The target is a DUF4304 domain-containing protein from Pseudomonadota.

Target sequence: MPRSKYAEAVDEIQSALRPVLKAEGFKVRARTFNRVTEDGLTQVVSIQMGASDPPGTTYIPGLRENLHGLFTVNLGVYVPEVARHHGGGEAKSWVQEYHCCIRARLDEASGEKQDIWWHARAEDAVIADVRRRLDQVGLPFLNRYSSREKILAEWQDRSENMGAGGPPRIVMAIILAEHGRKDEARALLALQVLETRNPGHPDYVRRLANRLSVGSLDG

Starting minibinder sequence: MRLYADTINVVYYLVEKRGLIKKFSKEKFKKFLEKVEEKSNAYPYEMTLSEIVDEVLFEFGLI

Structure prediction before any mutation:
């Protein structure tokens, strides 16, 4: 099967980004970059190509976008104990963005959340814009979450306001429990049970508390 | 987590394959997406996107 011109262009763009990410300690496999931090977290940068659609697909600007011939960049932070107890499962050796409990798209440079897709064309302007956003937004985002203590500090004051992947209390509780802070983990899980409006969520949280050996959430 | 264009395309497909896309104006579908986004943020890893879409369709009276 011949590769598409878009896949070839993205290969070239990825090749141009590789020196920047290699200088930051990343290794690459396929379209995904991994860097393991000193604290044992894995940081992920991945390139995602837009899917082709069946012939006859109707596109509606702002609603049903044609993403074919475009690409985007995703960021993730993988926390092994969180993946083991909650979410998309543990990675075996190479971490994909969907294994990560902390995820973002590379579009958030100015604090405005935008869904940026670039043309899959190996042009200097495209490469320069991706590099600039990696330097100014992507790497700073990943570095904010480079250790468990940084994750806990960042999320403790924003648990109600964060739209990050997954409930902050669940992620924090798993980290706390696995590192000897089981009373704090139990308190967070009890709050999650108390405040959720999802009828099935309390049973999920109680099963999690049991797996983490943090004690009864109900007193 | 906000819904990105690729996820919105999947939501659109899920509604379309049920034969329900014609029941939506553009404005009604945007309100539908807001509800899908709310539930996705409230129930990550507990419900699949397909399950969330079905639940919001039910709340909209379409199933």
């Amino acid at each position: 099967m011949p590769r598409s011109k878009y896949a070839e262009a993205v290969d070239e763009i990825q090749s141009a980004l590789r020196p920047v990410l290699k200088a930051e300690g990343f290794k690459v496999r396929a379209r995904t970059f991994n860097r393991v931090t000193e604290d044992g977290l894995t940081q992920v940068v991945s390139i995602q190509m837009g899917a082709s659609d069946p012939p006859g697909t109707t596109y509606i600007p702002g609603l049903r976008e044609n993403l074919h011939g475009l690409f985007t960049v995703n960021l993730g932070v993988y926390v092994p104990e969180v993946a083991r107890h909650h979410g998309g499962g543990e990675a075996k050796s190479w971490v994909q963005e969907y294994h990560c409990c902390i995820r973002a798209r590379l579009d958030e440079a100015s604090g405005e959340k935008q869904d940026i897709w670039w043309h899959a064309r190996a042009e200097d302007a495209v490469i320069a814009d991706v590099r600039r956003r990696l330097d100014q937004v992507g790497l700073p985002f990943l570095n904010r979450y480079s250790s468990r203590e940084k994750i806990l500090a960042e999320w403790q004051d924003r648990s109600e306001n964060m739209g990050a992947g997954g409930p902050p209390r669940i992620v924090m509780a798993i980290i706390l429990a696995e590192h000897g802070r089981k009373d704090e983990a139990r308190a967070l899980l009890a709050l999650q049970v108390l405040e959720t409006r999802n009828p099935g969520h309390p049973d999920y949280v109680r099963r999690l508390a049991n797996r983490l050996s943090v004690g009864s959430l109900d007193g | 987590m906000r819904l990105y264009a690729d996820t919105i395309n999947v939501v659109y497909y899920l509604v379309e394959k049920r034969g329900l896309i014609k029941k939506f104006s553009k404005e009604k579908f945007k309100k539908f997406l807001e509800k899908v986004e709310e539930k996705s943020n409230a129930y990550p890893y507990e419900m699949t996107l397909s399950e969330i879409v079905d639940e919001v369709l039910f709340e909209f009276g379409l199933i």

All structures and binding effects described here are inferred by computation rather than observed in experiments.

## Candidate 1

Problem: What does phenylalanine in place of Tyr12, in the binder's first helix, do to the starting design?

Solution: Predicted binding is stronger, and the change is kept. The ring still lies against the target's Ile60 and Arg64 and now reaches Leu63, so this greasy patch probably prefers a ring without a hydroxyl. Nearby contacts rearrange, and the binder's Glu16 gains a salt bridge to target Arg64.

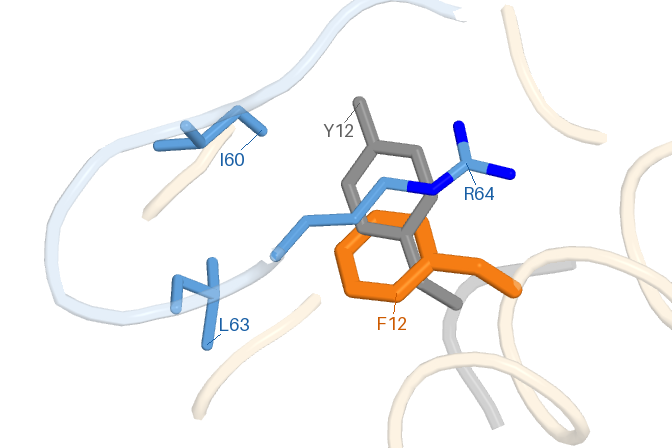
Phenylalanine (orange) in place of Tyr12 (gray), with the target's Ile60, Leu63 and Arg64 (blue). Here and below, any dashes link polar atoms that lie close in one sampled model; the text goes by what most predictions agree on, which may be fewer bonds.

## Candidate 2

Problem: How does methionine in place of Lys39, in the binder's second helix, compare with the running best?

Solution: Predicted binding is about the same, so Lys39 stays. Neither side chain makes steady contact with the target, which likely explains why the lost charge matters little.

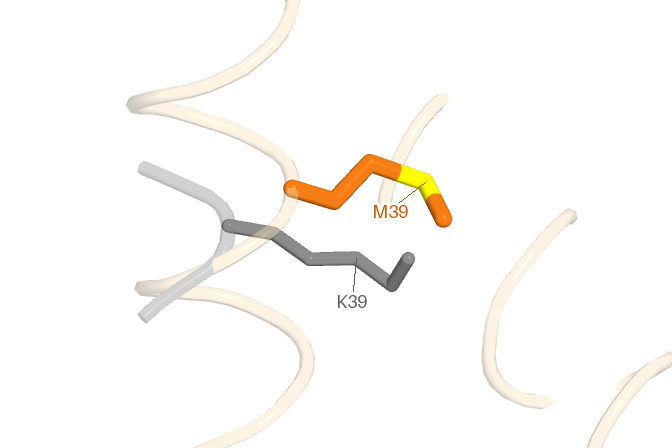
Methionine in place of Lys39, with no target residue near enough to draw.

## Candidate 3

Problem: What follows from arginine in place of Glu16, in the binder's first helix?

Solution: The change is expected to hurt and is dropped. Glutamate pairs with the target's Arg64, whereas arginine shares that residue's charge and hydrogen-bonds to target Thr57 instead. The binder's Phe12 also slips off the target's Ile60 and Leu63. New packing elsewhere apparently cannot make up for these losses.

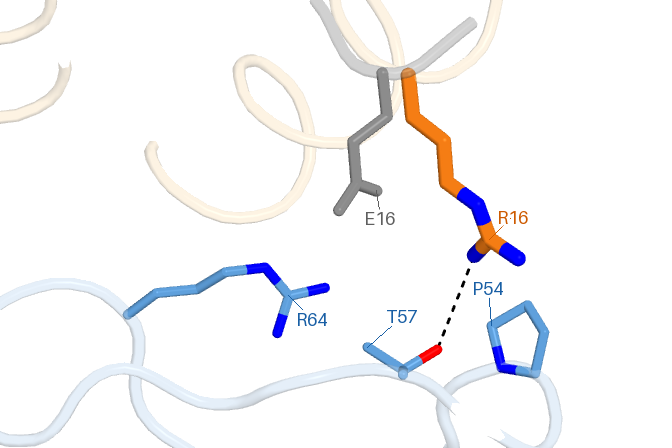
Arginine in place of Glu16, with the target's Pro54, Thr57 and Arg64.

## Candidate 4

Problem: What is the effect of leucine in place of Glu46, in the loop after the binder's second helix?

Solution: The change is computed to be neutral and is not kept. Leucine preserves the packing against the target's Tyr204 but gives up glutamate's hydrogen bond to target His201. That bond seems dispensable, or is offset by a new one from the binder's Tyr43 to the target's Asn198.

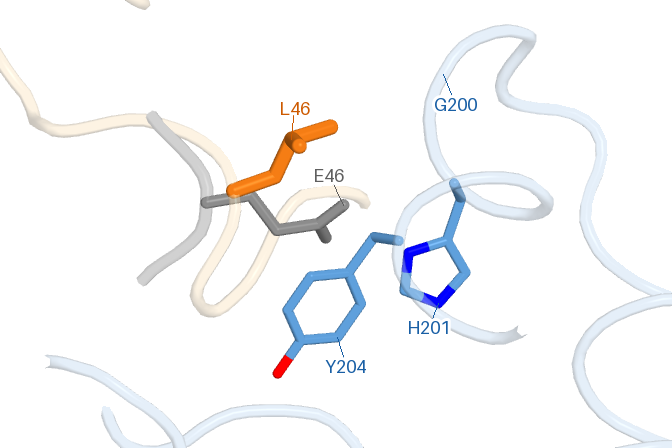
Leucine in place of Glu46, with the target's Gly200, His201 and Tyr204.

## Candidate 5

Problem: How does the binder fare with phenylalanine in place of Tyr45, in the same loop?

Solution: It scores above the running best in the prediction and takes over. Tyrosine rests on the target's His86 and Gly87 and hydrogen-bonds to the backbone of Cys100. Phenylalanine keeps His86 and settles among the target's Gly165, Gly166, Pro167, Ile170 and Tyr204. Without a hydroxyl to satisfy, the ring seems free to occupy a more hydrophobic pocket.

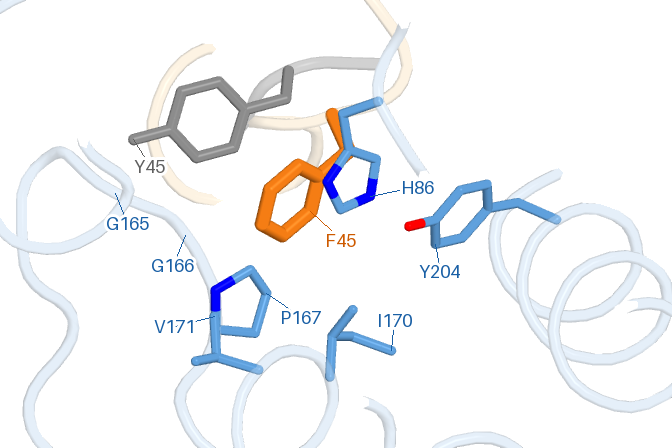
Phenylalanine in place of Tyr45, with target residues including His86, Pro167, Ile170 and Tyr204.

## Candidate 6

Problem: What happens with leucine in place of Met1, at the binder's N-terminus, and isoleucine in place of Phe45?

Solution: Predicted binding is much weaker, and both changes are discarded. The binder shifts on the target, and Leu1 loses methionine's contact with target Ala164. Of the pocket that holds the ring, Ile45 touches only the target's His86. A short, branched side chain may fill that space poorly, though neither change is tested alone.

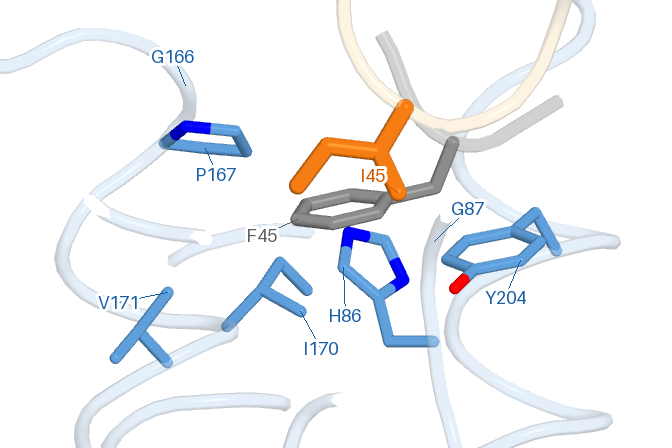
Isoleucine in place of Phe45, with target residues including His86, Pro167, Ile170 and Tyr204.

## Candidate 7

Problem: What comes of proline in place of the binder's Phe12?

Solution: This is computed to be highly unfavorable, so Phe12 stays. The binder can no longer be placed reliably on the target. Proline removes the ring that covers the target's Ile60, Leu63 and Arg64, and it probably distorts the first helix, since it lacks a backbone NH for helical hydrogen bonding.

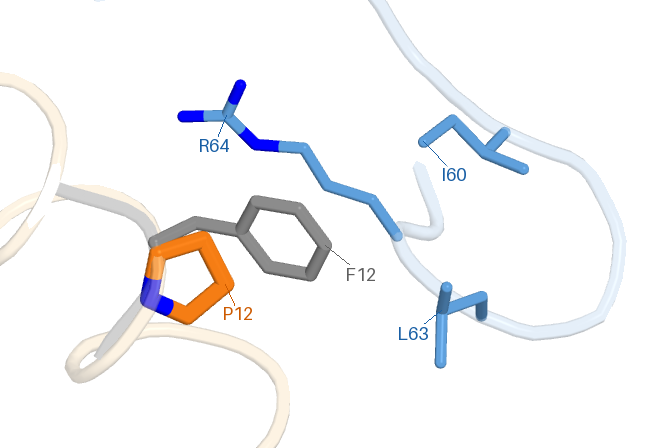
Proline in place of Phe12, overlaid on the earlier design's pose, with the target's Ile60, Leu63 and Arg64.

## Candidate 8

Problem: How does the binder respond to glutamate in place of both Ala5, in its first helix, and Tyr43, in the loop after its second?

Solution: The pair is expected to hurt badly and is dropped. Glu5 retains alanine's contacts with the target's Leu67 and Asp115 but brings a negative charge close to target Glu65. Glu43 still touches the target's Asn198 and gains His201, yet loses tyrosine's packing and backbone hydrogen bond at Pro199. Repulsion, lost contact or both could be responsible.

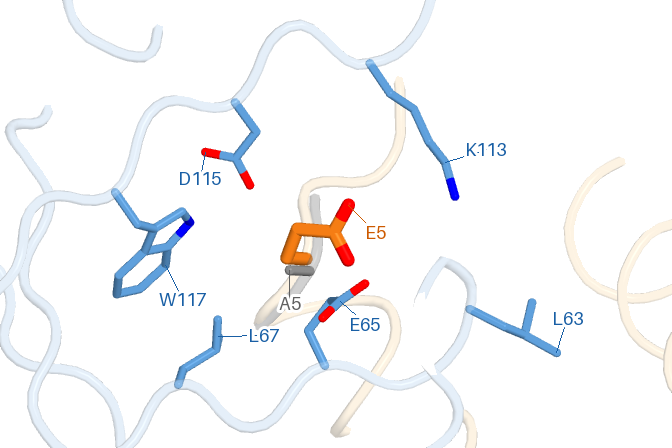
Glutamate in place of Ala5, with target residues including Glu65, Leu67 and Asp115.

## Candidate 9

Problem: What does aspartate in place of the binder's Phe12 do?

Solution: The candidate scores far below the running best in the prediction and is set aside. Aspartate forms a salt bridge with the target's Arg64 but leaves Ile60 and Leu63. The binder shifts, and its Glu16 loses its own bridge to that arginine. Hydrophobic cover appears to be worth more here than a charge pair.

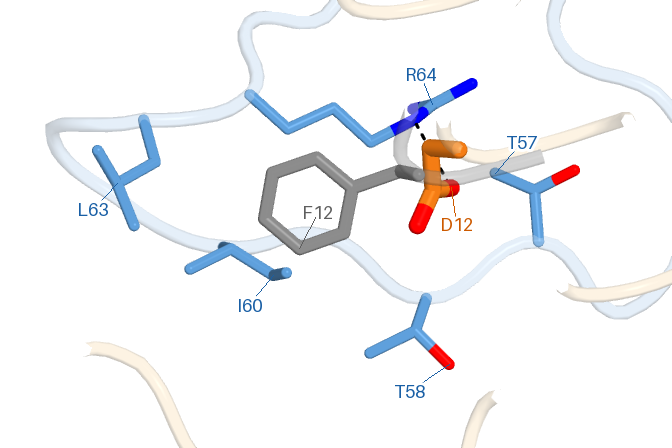
Aspartate in place of Phe12, with target residues including Ile60, Leu63 and Arg64.

## Candidate 10

Problem: What is the result of lysine in place of Tyr13, in the binder's first helix?

Solution: Predicted binding is weaker, and the change is not kept. Tyrosine only grazes the target's Arg64. Lysine gains a salt bridge to target Asp53 but puts a positive charge beside that arginine. The binder's Glu16 loses its bridge to target Arg64, and its Phe12 loses target Leu63, so the new pairing seems to cost more than it brings.

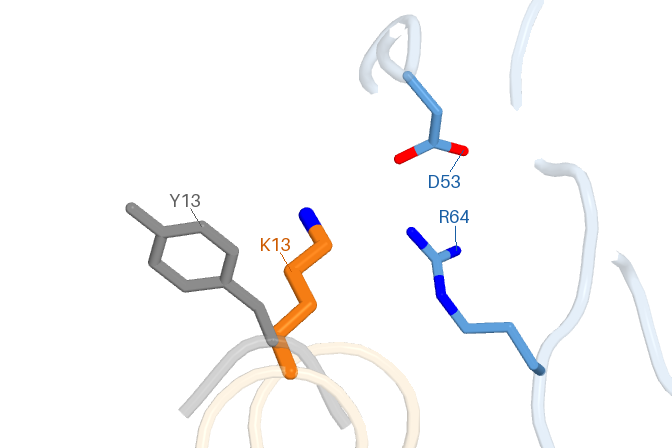
Lysine in place of Tyr13, with the target's Asp53 and Arg64.

## Candidate 11

Problem: What about isoleucine in place of Lys26, in the binder's second helix, together with tyrosine in place of Phe45?

Solution: Predicted binding hardly changes, and the running best stands. Ile26 keeps lysine's contact with the target's Ile60 but not with Leu63. Tyr45 stays on the target's His86 and hydrogen-bonds to the backbone of Gly166, while leaving Pro167, Ile170 and Tyr204. Given candidate 5, the contacts do not clearly explain the tie. The changes may offset each other, or tyrosine may cost little in this arrangement.

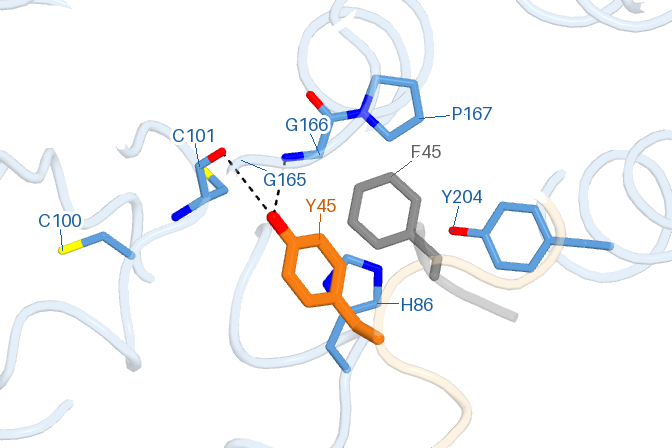
Tyrosine in place of Phe45, with target residues including His86, Gly166, Pro167 and Tyr204.

## Candidate 12

Problem: What happens with leucine in place of Asp6 and tryptophan in place of Asn9, both in the binder's first helix?

Solution: Together they are computed to be very unfavorable and are discarded. No dependable binding position emerges. In the running best, Asp6 hydrogen-bonds to the target's Gln48, pairs with Arg105 and lies against Trp117, while the binder's Asn9 hydrogen-bonds to the backbone of target Glu65. Larger, hydrophobic side chains probably break this polar network and may crowd it, but their separate effects are unknown.

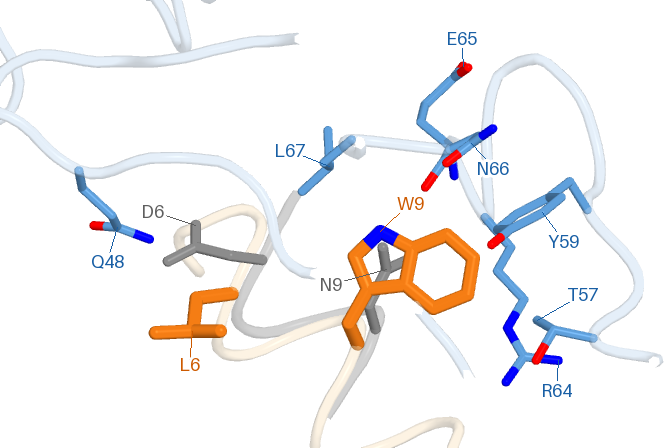
Leucine in place of Asp6 and tryptophan in place of Asn9, overlaid on the earlier design's pose, with target residues including Gln48, Arg64 and Glu65.

## Candidate 13

Problem: How does the binder fare with asparagine in place of Tyr13 and leucine in place of Ile21, in the loop after its first helix?

Solution: The pair is expected to help, and both changes are carried forward. Where tyrosine merely brushes the target's Arg64, Asn13 hydrogen-bonds to it and to target Asp53. A neutral amide can donate and accept hydrogen bonds, which plausibly suits these opposite charges better than lysine does. Leu21 just skims target Arg64, where isoleucine has no steady contact. Neither change is tried alone, so the credit cannot be assigned.

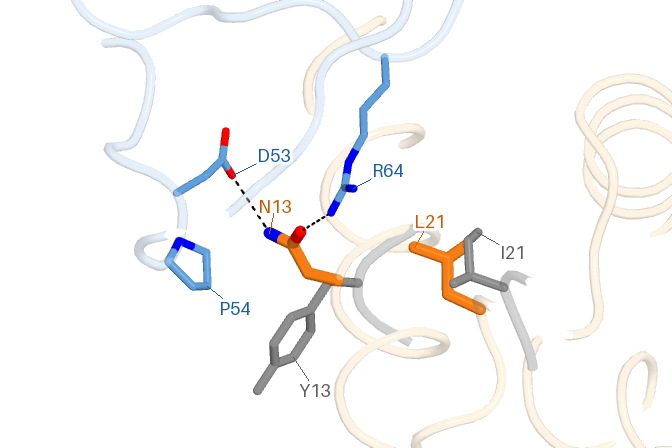
Asparagine in place of Tyr13 and leucine in place of Ile21, with the target's Asp53, Pro54 and Arg64.

## Candidate 14

Problem: What is the effect of arginine in place of Lys35, in the binder's second helix?

Solution: The candidate is computed to be level with the running best, and Lys35 stays. The charge is preserved and neither residue touches the target steadily, so the interface probably has little to respond to.

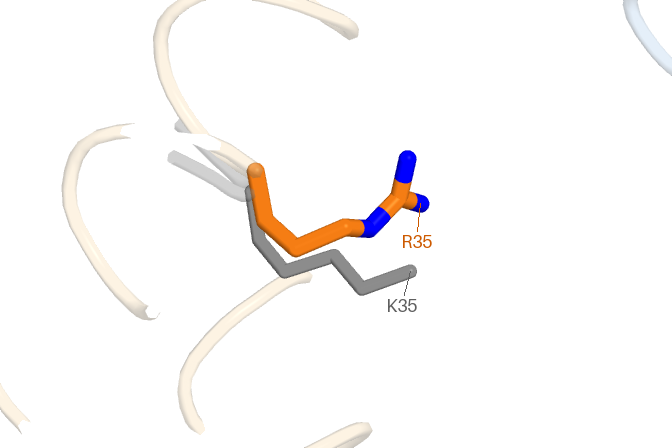
Arginine in place of Lys35, with no target residue near enough to draw.

## Candidate 15

Problem: What follows from leucine in place of the binder's Phe12 and valine in place of its Phe45?

Solution: Predicted binding is far weaker, and both rings are retained. Leu12 keeps the target's Arg64 but loses Ile60 and Leu63, while Val45 keeps the target's His86 and Tyr204 but loses Pro167 and Ile170. The binder's Tyr43 also parts from target Pro199. Smaller hydrophobic side chains seem to lack the reach of the rings, though each one's share of the loss is unknown.

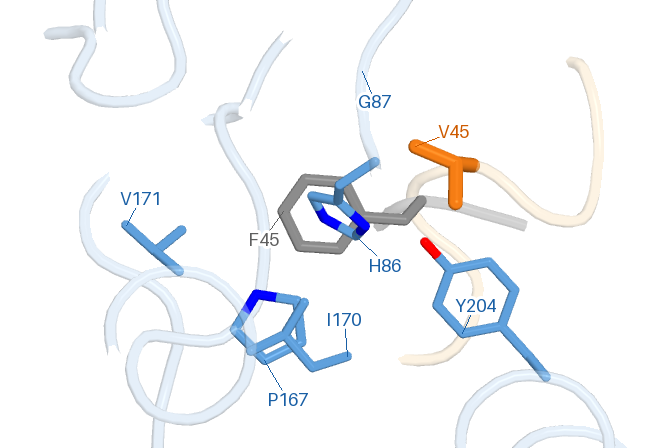
Valine in place of Phe45, with target residues including His86, Pro167, Ile170 and Tyr204.

## The overall best

Candidate 13 is the best design, with a confidently modelled interface and much stronger predicted binding than the start. It carries phenylalanine in place of Tyr12 and Tyr45, asparagine in place of Tyr13, and leucine in place of Ile21.

Final sequence: MRLYADTINVVFNLVEKRGLLKKFSKEKFKKFLEKVEEKSNAYPFEMTLSEIVDEVLFEFGLI

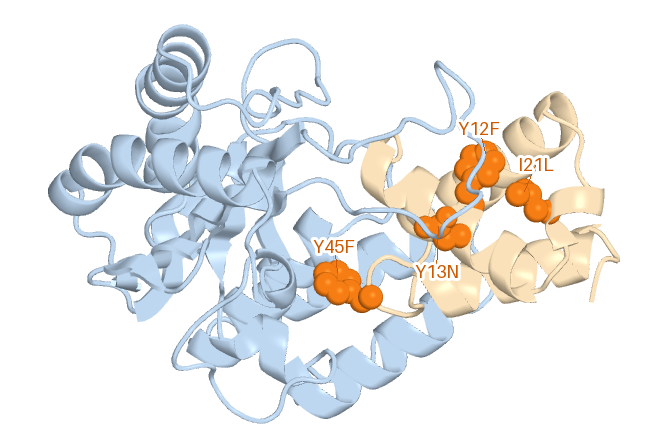
The final complex, with the target in pale blue, the binder in pale orange and the side chains that differ from the start as orange spheres.

## What the predictions favor

The predictions favor phenylalanine at binder position 12, against the target's Ile60, Leu63 and Arg64, and at position 45, among the target's His86, Pro167, Ile170 and Tyr204. Around target Arg64, they favor an acid at binder position 16 and, on evidence shared with Leu21, a neutral amide at 13 that also reaches target Asp53.

Paired changes suggest keeping the binder's Ala5 small and uncharged near target Glu65, Asp6 paired with target Arg105, Asn9 bonded to the target's backbone, and Tyr43 against target Pro199. Binder positions 35, 39 and 46 tolerate the changes tried.

The predictions argue against proline in the first helix, smaller side chains in place of either phenylalanine, and like charges beside the target's Arg64 or Glu65. A new salt bridge appears to be a poor trade when it costs hydrophobic packing or an existing charge pair.